The starting design is a nanobody modelled against a multiubiquitin domain-containing protein from Deinococcus.

Target sequence: MEHGTERKGGPKTFKILVDTHPFELPQANVTGAHIKLVAGVNATYGLMLEGHGQAADQAINDDETVDLSLPGREHFYTVPPATFGGGC

Starting nanobody: QVQLVESGGGLVQPGGRLRLSCAASGFTGPIYAMQWYRQSPGTERELVAAIGWRVNTTDYGDSVKGRFTISRDNAKTTVYLEMNSLKPEDTATYYCSALDSNGLYWGRGTQVTVSS

Computed backbone of the complex, before any changes:
């Protein structure tokens, strides 16, 4: 039973982890840039969605929308720009 | 007790401007972000603007880019939304939101009505 996902007088929320820290978001569809903003992560870092089961981890672009209402969309981590394959 | 108090809503004509304020108090930990959402009857809340508290980044909904500006005053724990070139489509209840380590908080909302 999910006790913390709906609040009196407020919309349904979706809980995620970014670099092991929890955050609640009131929209199912959010961009990679927005996830980094709420988690307090430098915009130049890459955002990764952890895969579940046999699924590979997925790089999430700043403009890319993630549907948090779907299963397997709860665990994110960030990587430095060099690891993400950007410039020098 | 966390409180978010919005102000500055009202009735304006198309092309008009308004400035919303949201004063926050009662947080026991660091704030990560403050945000403005809006909702019309029969719709889901949509992001209008967000500003990071830990990093100074901003994000805007597509329909308001170039017209709205979010800003903050850390000393007052207050976020602002400057709304210019208002359209009838901007009519909604505007909600302030804050996110800290304990969760997501909402204000009671302030009504903005854009009508000729």
């Amino acid at each position: 039973m999910e006790h913390g996902t709906e609040r009196k007088g407020g919309p349904k929320t979706f809980k995620i982890l970014v670099d092991t820290h929890p955050f609640e978001l009131p929209q199912a569809n959010v961009t990679g840039a927005h996830i980094k903003l709420v988690a307090g992560v430098n915009a130049t870092y890459g955002l990764m969605l952890e895969g579940h089961g046999q699924a590979a981890d997925q790089a999430i672009n700043d403009d890319e929308t993630v549907d948090l209402s779907l299963p397997g969309r709860e665990h994110f981590y960030t990587v430095p720009p060099a690891t993400f394959g950007g410039g020098c | 007790q966390v409180q978010l108090v919005e102000s500055g809503g009202g009735l304006v004509q198309p092309g008009g401007r308004l400035r919303l304020s949201c004063a926050a108090s009662g947080f026991t930990g660091p704030i990560y972000a403050m945000q403005w959402y809006r909702q019309s009857p029969g719709t889901e809340r949509e992001l209008v603007a967000a500003i990071g508290w830990r990093v100074n980044t901003t994000d805007y909904g597509d329909s308001v880019k170039g017209r709205f500006t979010i800003s903050r005053d850390n000393a007052k724990t207050t976020v602002y939304l400057e709304m210019n070139s208002l359209k009838p489509e901007d009519t909604a209840t505007y909600y302030c939101s804050a996110l800290d380590s304990n969760g997501l908080y909402w204000g009671r909302g302030t009504q903005v009505t854009v009508s000729s």

Numbering runs sequentially along each chain, without an antibody scheme. The nanobody's CDR1 and CDR2 lie against a target helix carrying His34, Leu37 and Val38, while CDR1 and CDR3 meet a strand carrying Phe23 and Glu24. Its framework residues Tyr37, Arg45 and Trp106 rest on the target's loop prolines, Pro11 and Pro26. All structures and binding effects here are model predictions, and experiments might show otherwise.

Trial 1 makes the replacements Y32L, I51L, D59H and L104Q. On the target, the old side chains pack against Phe23, graze Leu37, hydrogen-bond to His34 and cover Pro26, respectively; the binder's Leu104 also bonds through its backbone to target Arg7 and Glu24. Computed binding goes down sharply. No reliable pose emerges, so no single replacement can be blamed.

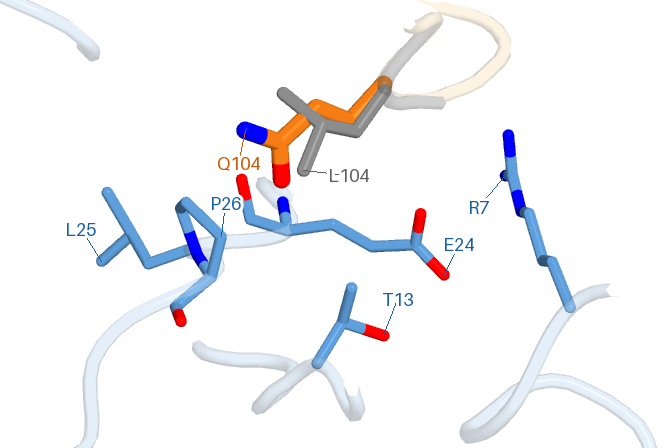
L104Q, laid onto the earlier pose near target Arg7, Glu24 and Pro26, with the old side chain gray, the new one orange and target residues blue. Dashes in these pictures mark polar contacts in a single prediction; the text counts only contacts that most of the models share.

Trial 2 tries S101R, at a CDR3 serine with no lasting target contact. It is expected to hurt. The arginine finds no steady partner either, and the binder's Leu47 gains a backbone hydrogen bond to target Gln27, so the contacts leave the loss unexplained.

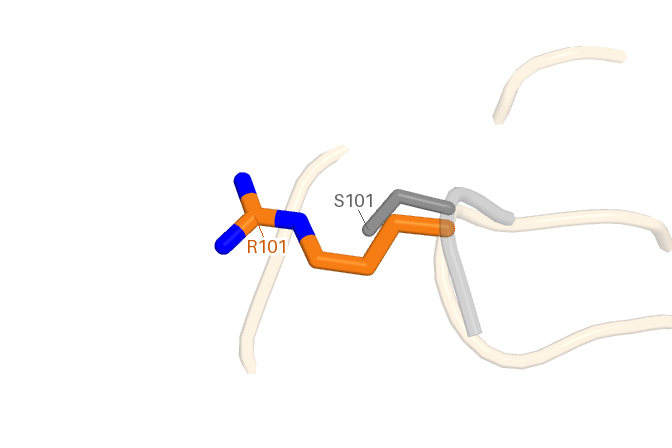
S101R, with no target residue close enough to draw.

Trial 3 combines P30S, Y32A, V55G and T57S. The binder's Pro30 has no steady contact, Tyr32 lies on target Phe23, Val55 on target Gly40 and Val41, and Thr57 brushes target Leu37. The set is expected to hurt badly. The new Ser57 packs on target Leu37, but Ala32 only skims the helix, Ser30 and Gly55 hold nothing, and Leu104 loses its bond to target Glu24. Stripping away nonpolar surface is a likely cause.

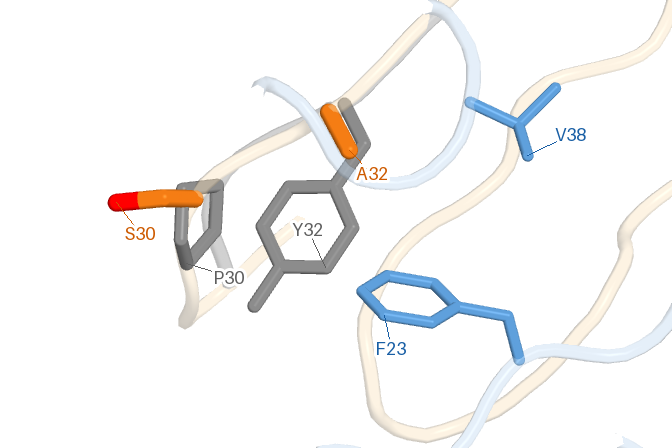
Y32A and P30S, with target Phe23 and Val38.

Trial 4 makes L99N in CDR3, where the leucine packs against target Phe23, Glu24 and Val38. Computed binding goes up, and this becomes the best design so far. The asparagine hydrogen-bonds to the backbone of target Glu24, although the binder's Gln35 and Leu104 lose their bonds to target His34 and Glu24, respectively. Leucine's shape may suit this spot poorly, whereas a small amide can pair with the exposed strand backbone.

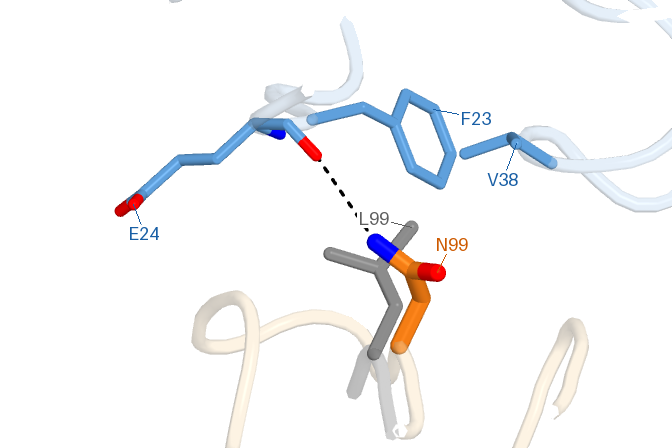
L99N, with target Phe23, Glu24 and Val38.

Trial 5 brings Y32N, A33I, V55P and N99S to that design. The binder's Tyr32 covers target Phe23 and Ala39, Ala33 sits on target Leu37 and Val38, Val55 grazes the loop after the helix, and Asn99 has its new bond. The result is a steep fall in computed binding, with no dependable pose. Lost cover on the phenylalanine and crowding at position 33 are both plausible reasons.

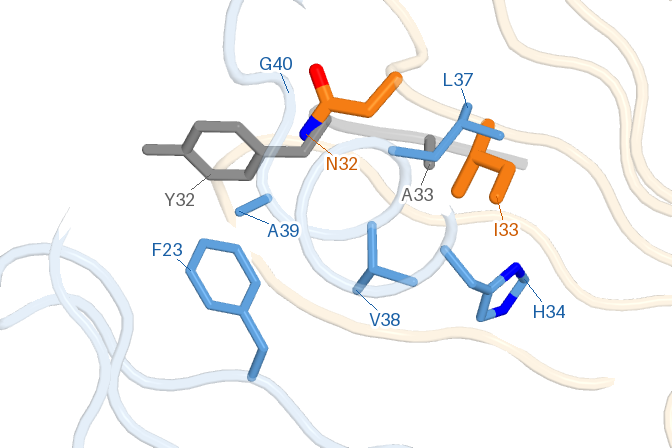
Y32N and A33I, with target Phe23, Leu37 and Val38.

Trial 6 tests T57P, at a CDR2 threonine now resting on target Leu37. Computed binding goes down. Proline keeps that contact, so the interface offers no clear explanation.

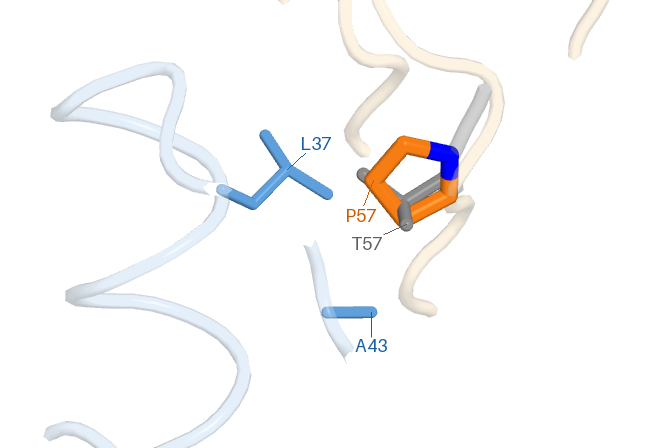
T57P, with target Leu37 and Ala43.

In trial 7, N99I replaces the asparagine bonded to the backbone of target Glu24. Computed binding stays about level, and Asn99 is kept. Isoleucine packs against target Phe23 and Val38, which apparently makes up for the hydrogen bond. The earlier gain may therefore owe more to side-chain fit than to polarity.

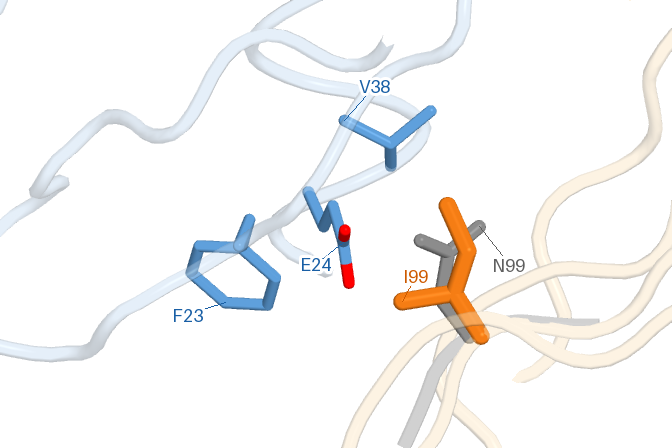
N99I, with target Phe23, Glu24 and Val38.

Trial 8 groups P30S, Y32A, V55G and N99L. The binder's Pro30 has no steady partner, Tyr32 covers target Phe23 and Ala39, Val55 skims target Gly40 to Asn42, and Asn99 bonds to the strand. Together they are expected to hurt severely. The restored Leu99 packs on target Phe23 and Val38, but Ala32 makes only glancing contacts, and Ser30 and Gly55 no steady ones. This is the trial 3 variant without T57S, so that loss does not need the serine at 57.

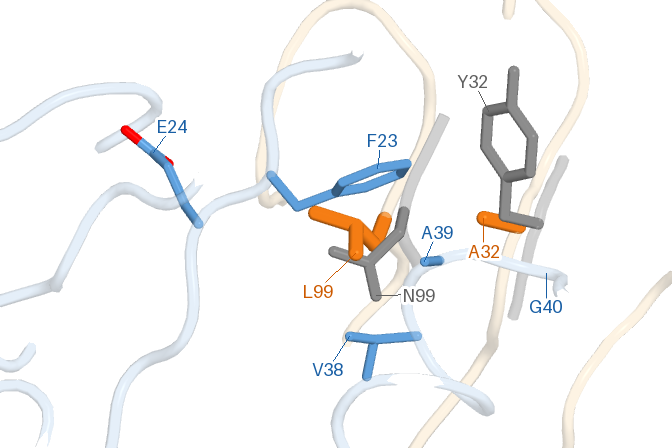
Y32A and N99L, with target Phe23, Val38 and Ala39.

Trial 9 applies Y32I, G52F, D59T and N99I. On the target, the old residues respectively cover Phe23 and Ala39, graze Leu37, bond to His34 and bond to the Glu24 backbone. Computed binding drops a long way, and the pose becomes uncertain. Since N99I alone is tolerated, suspicion falls on the others, perhaps most on a phenyl ring replacing glycine so near the helix.

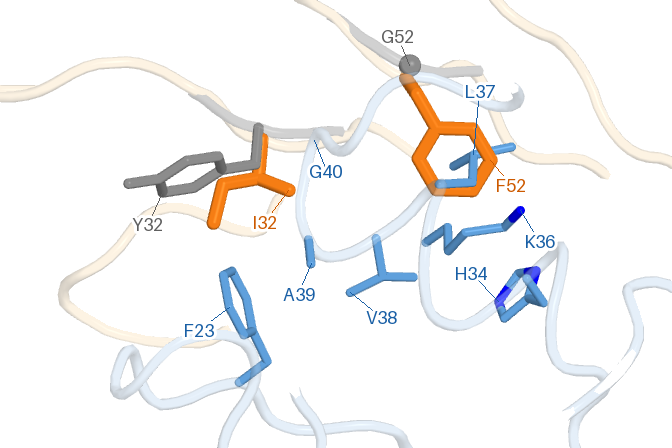
Y32I and G52F, laid onto the earlier pose near target Phe23, Leu37 and Val38.

Trial 10 makes T57I, at the threonine lying against target Leu37. A large fall in computed binding follows. Isoleucine touches both Leu37 and Ala43 of the target, but the binder's Asp59 loses its bond to target His34. The extra bulk may push this part of CDR2 out of place.

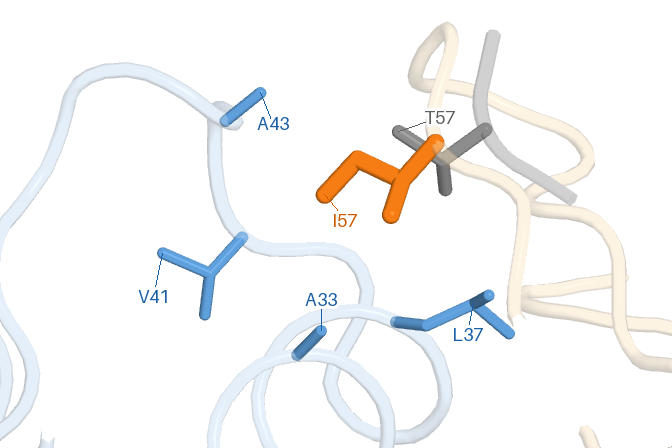
T57I, with target Leu37, Val41 and Ala43.

Trial 11 joins Y32L, I51L, D59T and S101R. On the target, the old residues respectively cover Phe23 and Ala39, graze Leu37, bond to His34 and brush Pro22. The combination is expected to help, and all four are carried into the best design so far. The new Leu32 stays on target Phe23, Leu51 still grazes Leu37, Thr59 packs on His34 and Leu37, and Arg101 lies against His21.

Elsewhere, the binder's Gln35 and Tyr37 both gain hydrogen bonds to target His34, Asn99 moves its bond from the backbone of target Glu24 to that of Val38, and Leu104 leaves target Pro26. A closer fit on the helix may explain the gain, but no one replacement can take the credit. S101R alone lowers computed binding in the starting design, so its effect may depend on its neighbours.

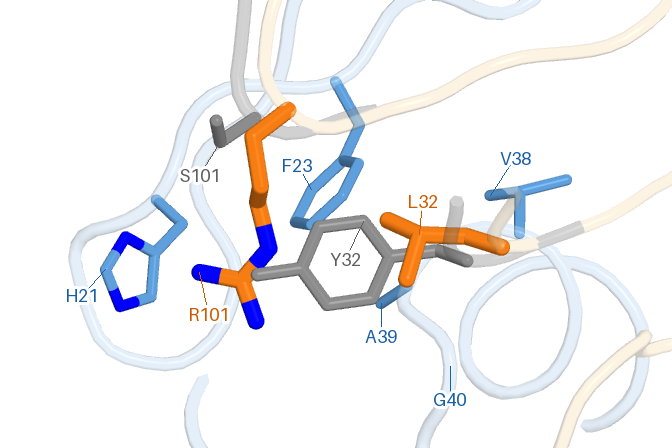
Y32L and S101R, with target His21, Phe23 and Val38.

Trial 12 returns to T57P, with the threonine now only brushing target Leu37 and Ala43. Computed binding is essentially unchanged, and Thr57 stays. Proline packs on target Leu37 as in trial 6, suggesting that its cost depends on the surrounding design.

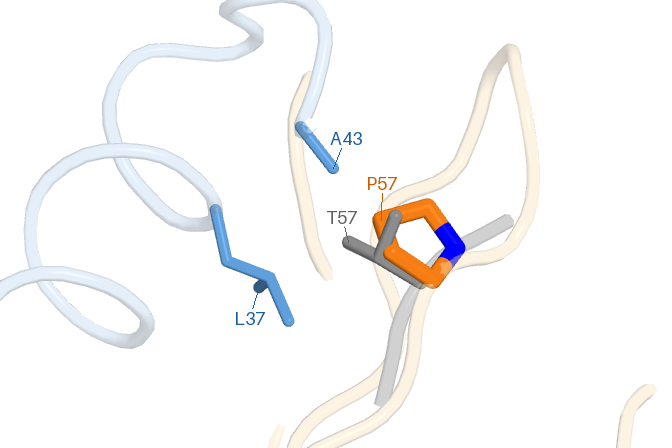
T57P, with target Leu37 and Ala43.

Trial 13 makes G52A, T57V, N99G and L104V. The binder's Gly52 and Thr57 lightly touch target Leu37, Asn99 bonds to the backbone of target Val38, and Leu104 packs on target Glu24. These are expected to hurt greatly. No trustworthy pose remains, possibly because CDR3 gives up contacts while CDR2 becomes more crowded.

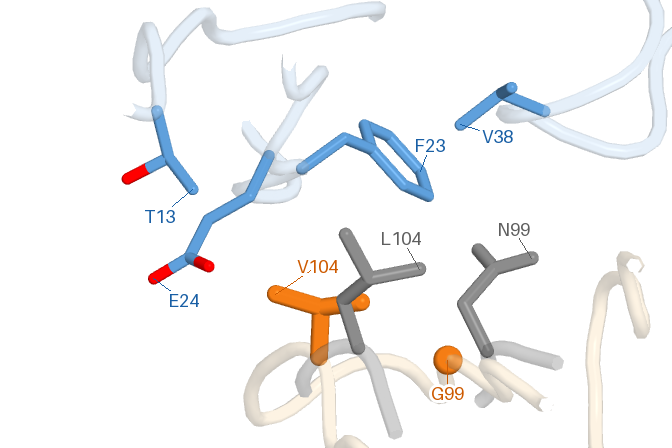
L104V and N99G, with target Phe23, Glu24 and Val38.

Trial 14 tries L51V, G52P, V55S and L104N. The first two old residues graze target Leu37, the third skims the following loop, and the fourth lies on target Glu24. Computed binding goes far down. The new Pro52 packs on target Leu37, Ser55 loses contact, and Asn104 adds a bond to the target's Glu24 backbone. Around target His34, the binder's Tyr37 gains packing, but Gln35 loses its bond and Thr59 its contact, which may outweigh the additions.

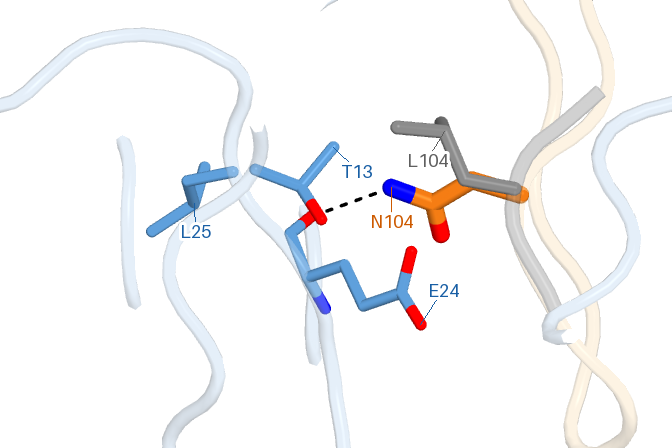
L104N, with target Thr13, Glu24 and Leu25.

Trial 15 combines G52H, T57I, R101K and L104I. The binder's Gly52 and Thr57 skim target Leu37, Arg101 rests on target His21, and Leu104 on target Glu24. Computed binding falls heavily, leaving no credible pose. Bulk beside the helix is a reasonable suspect, as T57I alone is predicted to be costly in trial 10.

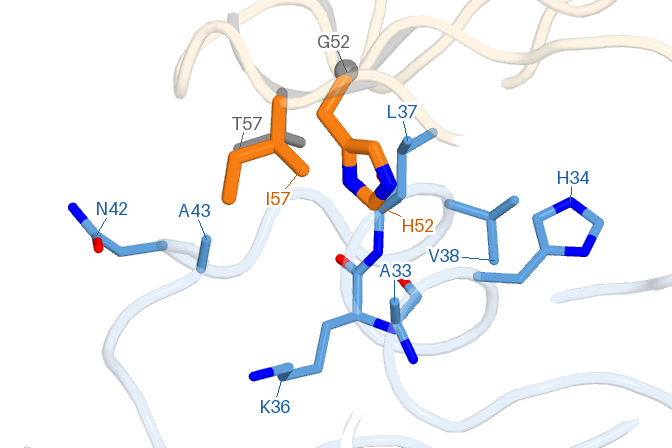
G52H and T57I, laid onto the earlier pose near target His34, Leu37 and Ala43.

Trial 16 makes the reversion L51I, at a residue just grazing target Leu37. It is expected to make little difference, and Leu51 stays. Isoleucine makes the same faint contact, so I51L probably contributes little to trial 11.

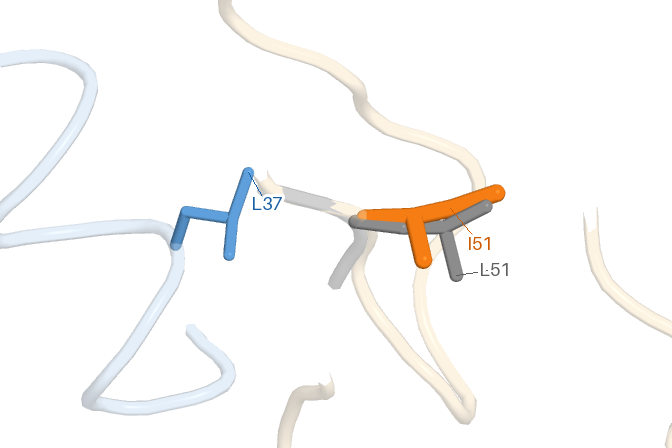
L51I, with target Leu37.

The best design overall comes from trial 11 and carries Y32L, I51L, D59T, L99N and S101R. Its computed binding is far above the start's, and its interface is predicted with confidence.

Final nanobody: QVQLVESGGGLVQPGGRLRLSCAASGFTGPILAMQWYRQSPGTERELVAALGWRVNTTTYGDSVKGRFTISRDNAKTTVYLEMNSLKPEDTATYYCSANDRNGLYWGRGTQVTVSS

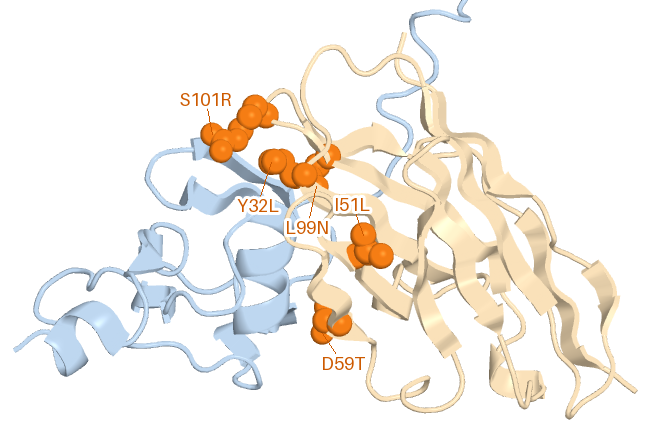
The whole final complex, target pale blue and binder pale orange, with side chains that differ from the start as orange spheres.

The predictions favor a binder that fits closely around the target's His34, with hydrogen bonds from Gln35 and Tyr37 and packing from Leu47 and Thr59. Target Leu37 is met by the compact Ala50 and Thr59, and target Phe23 by a sizeable nonpolar residue at 32, such as leucine or tyrosine. At binder position 99, asparagine bonds to target backbone, though isoleucine does about as well in the earlier design. The binder's Arg101 and Leu104 cover target His21 and Glu24, while its framework Tyr37, Arg45 and Trp106 cover the two prolines.

The predictions disfavor isoleucine at 57 and the original leucine at 99. Shrinking the binder's residue 32 to alanine or asparagine, or replacing its Gly52, Val55 or Leu104, always accompanies a large computed loss, but only in combinations, so these warnings are less certain.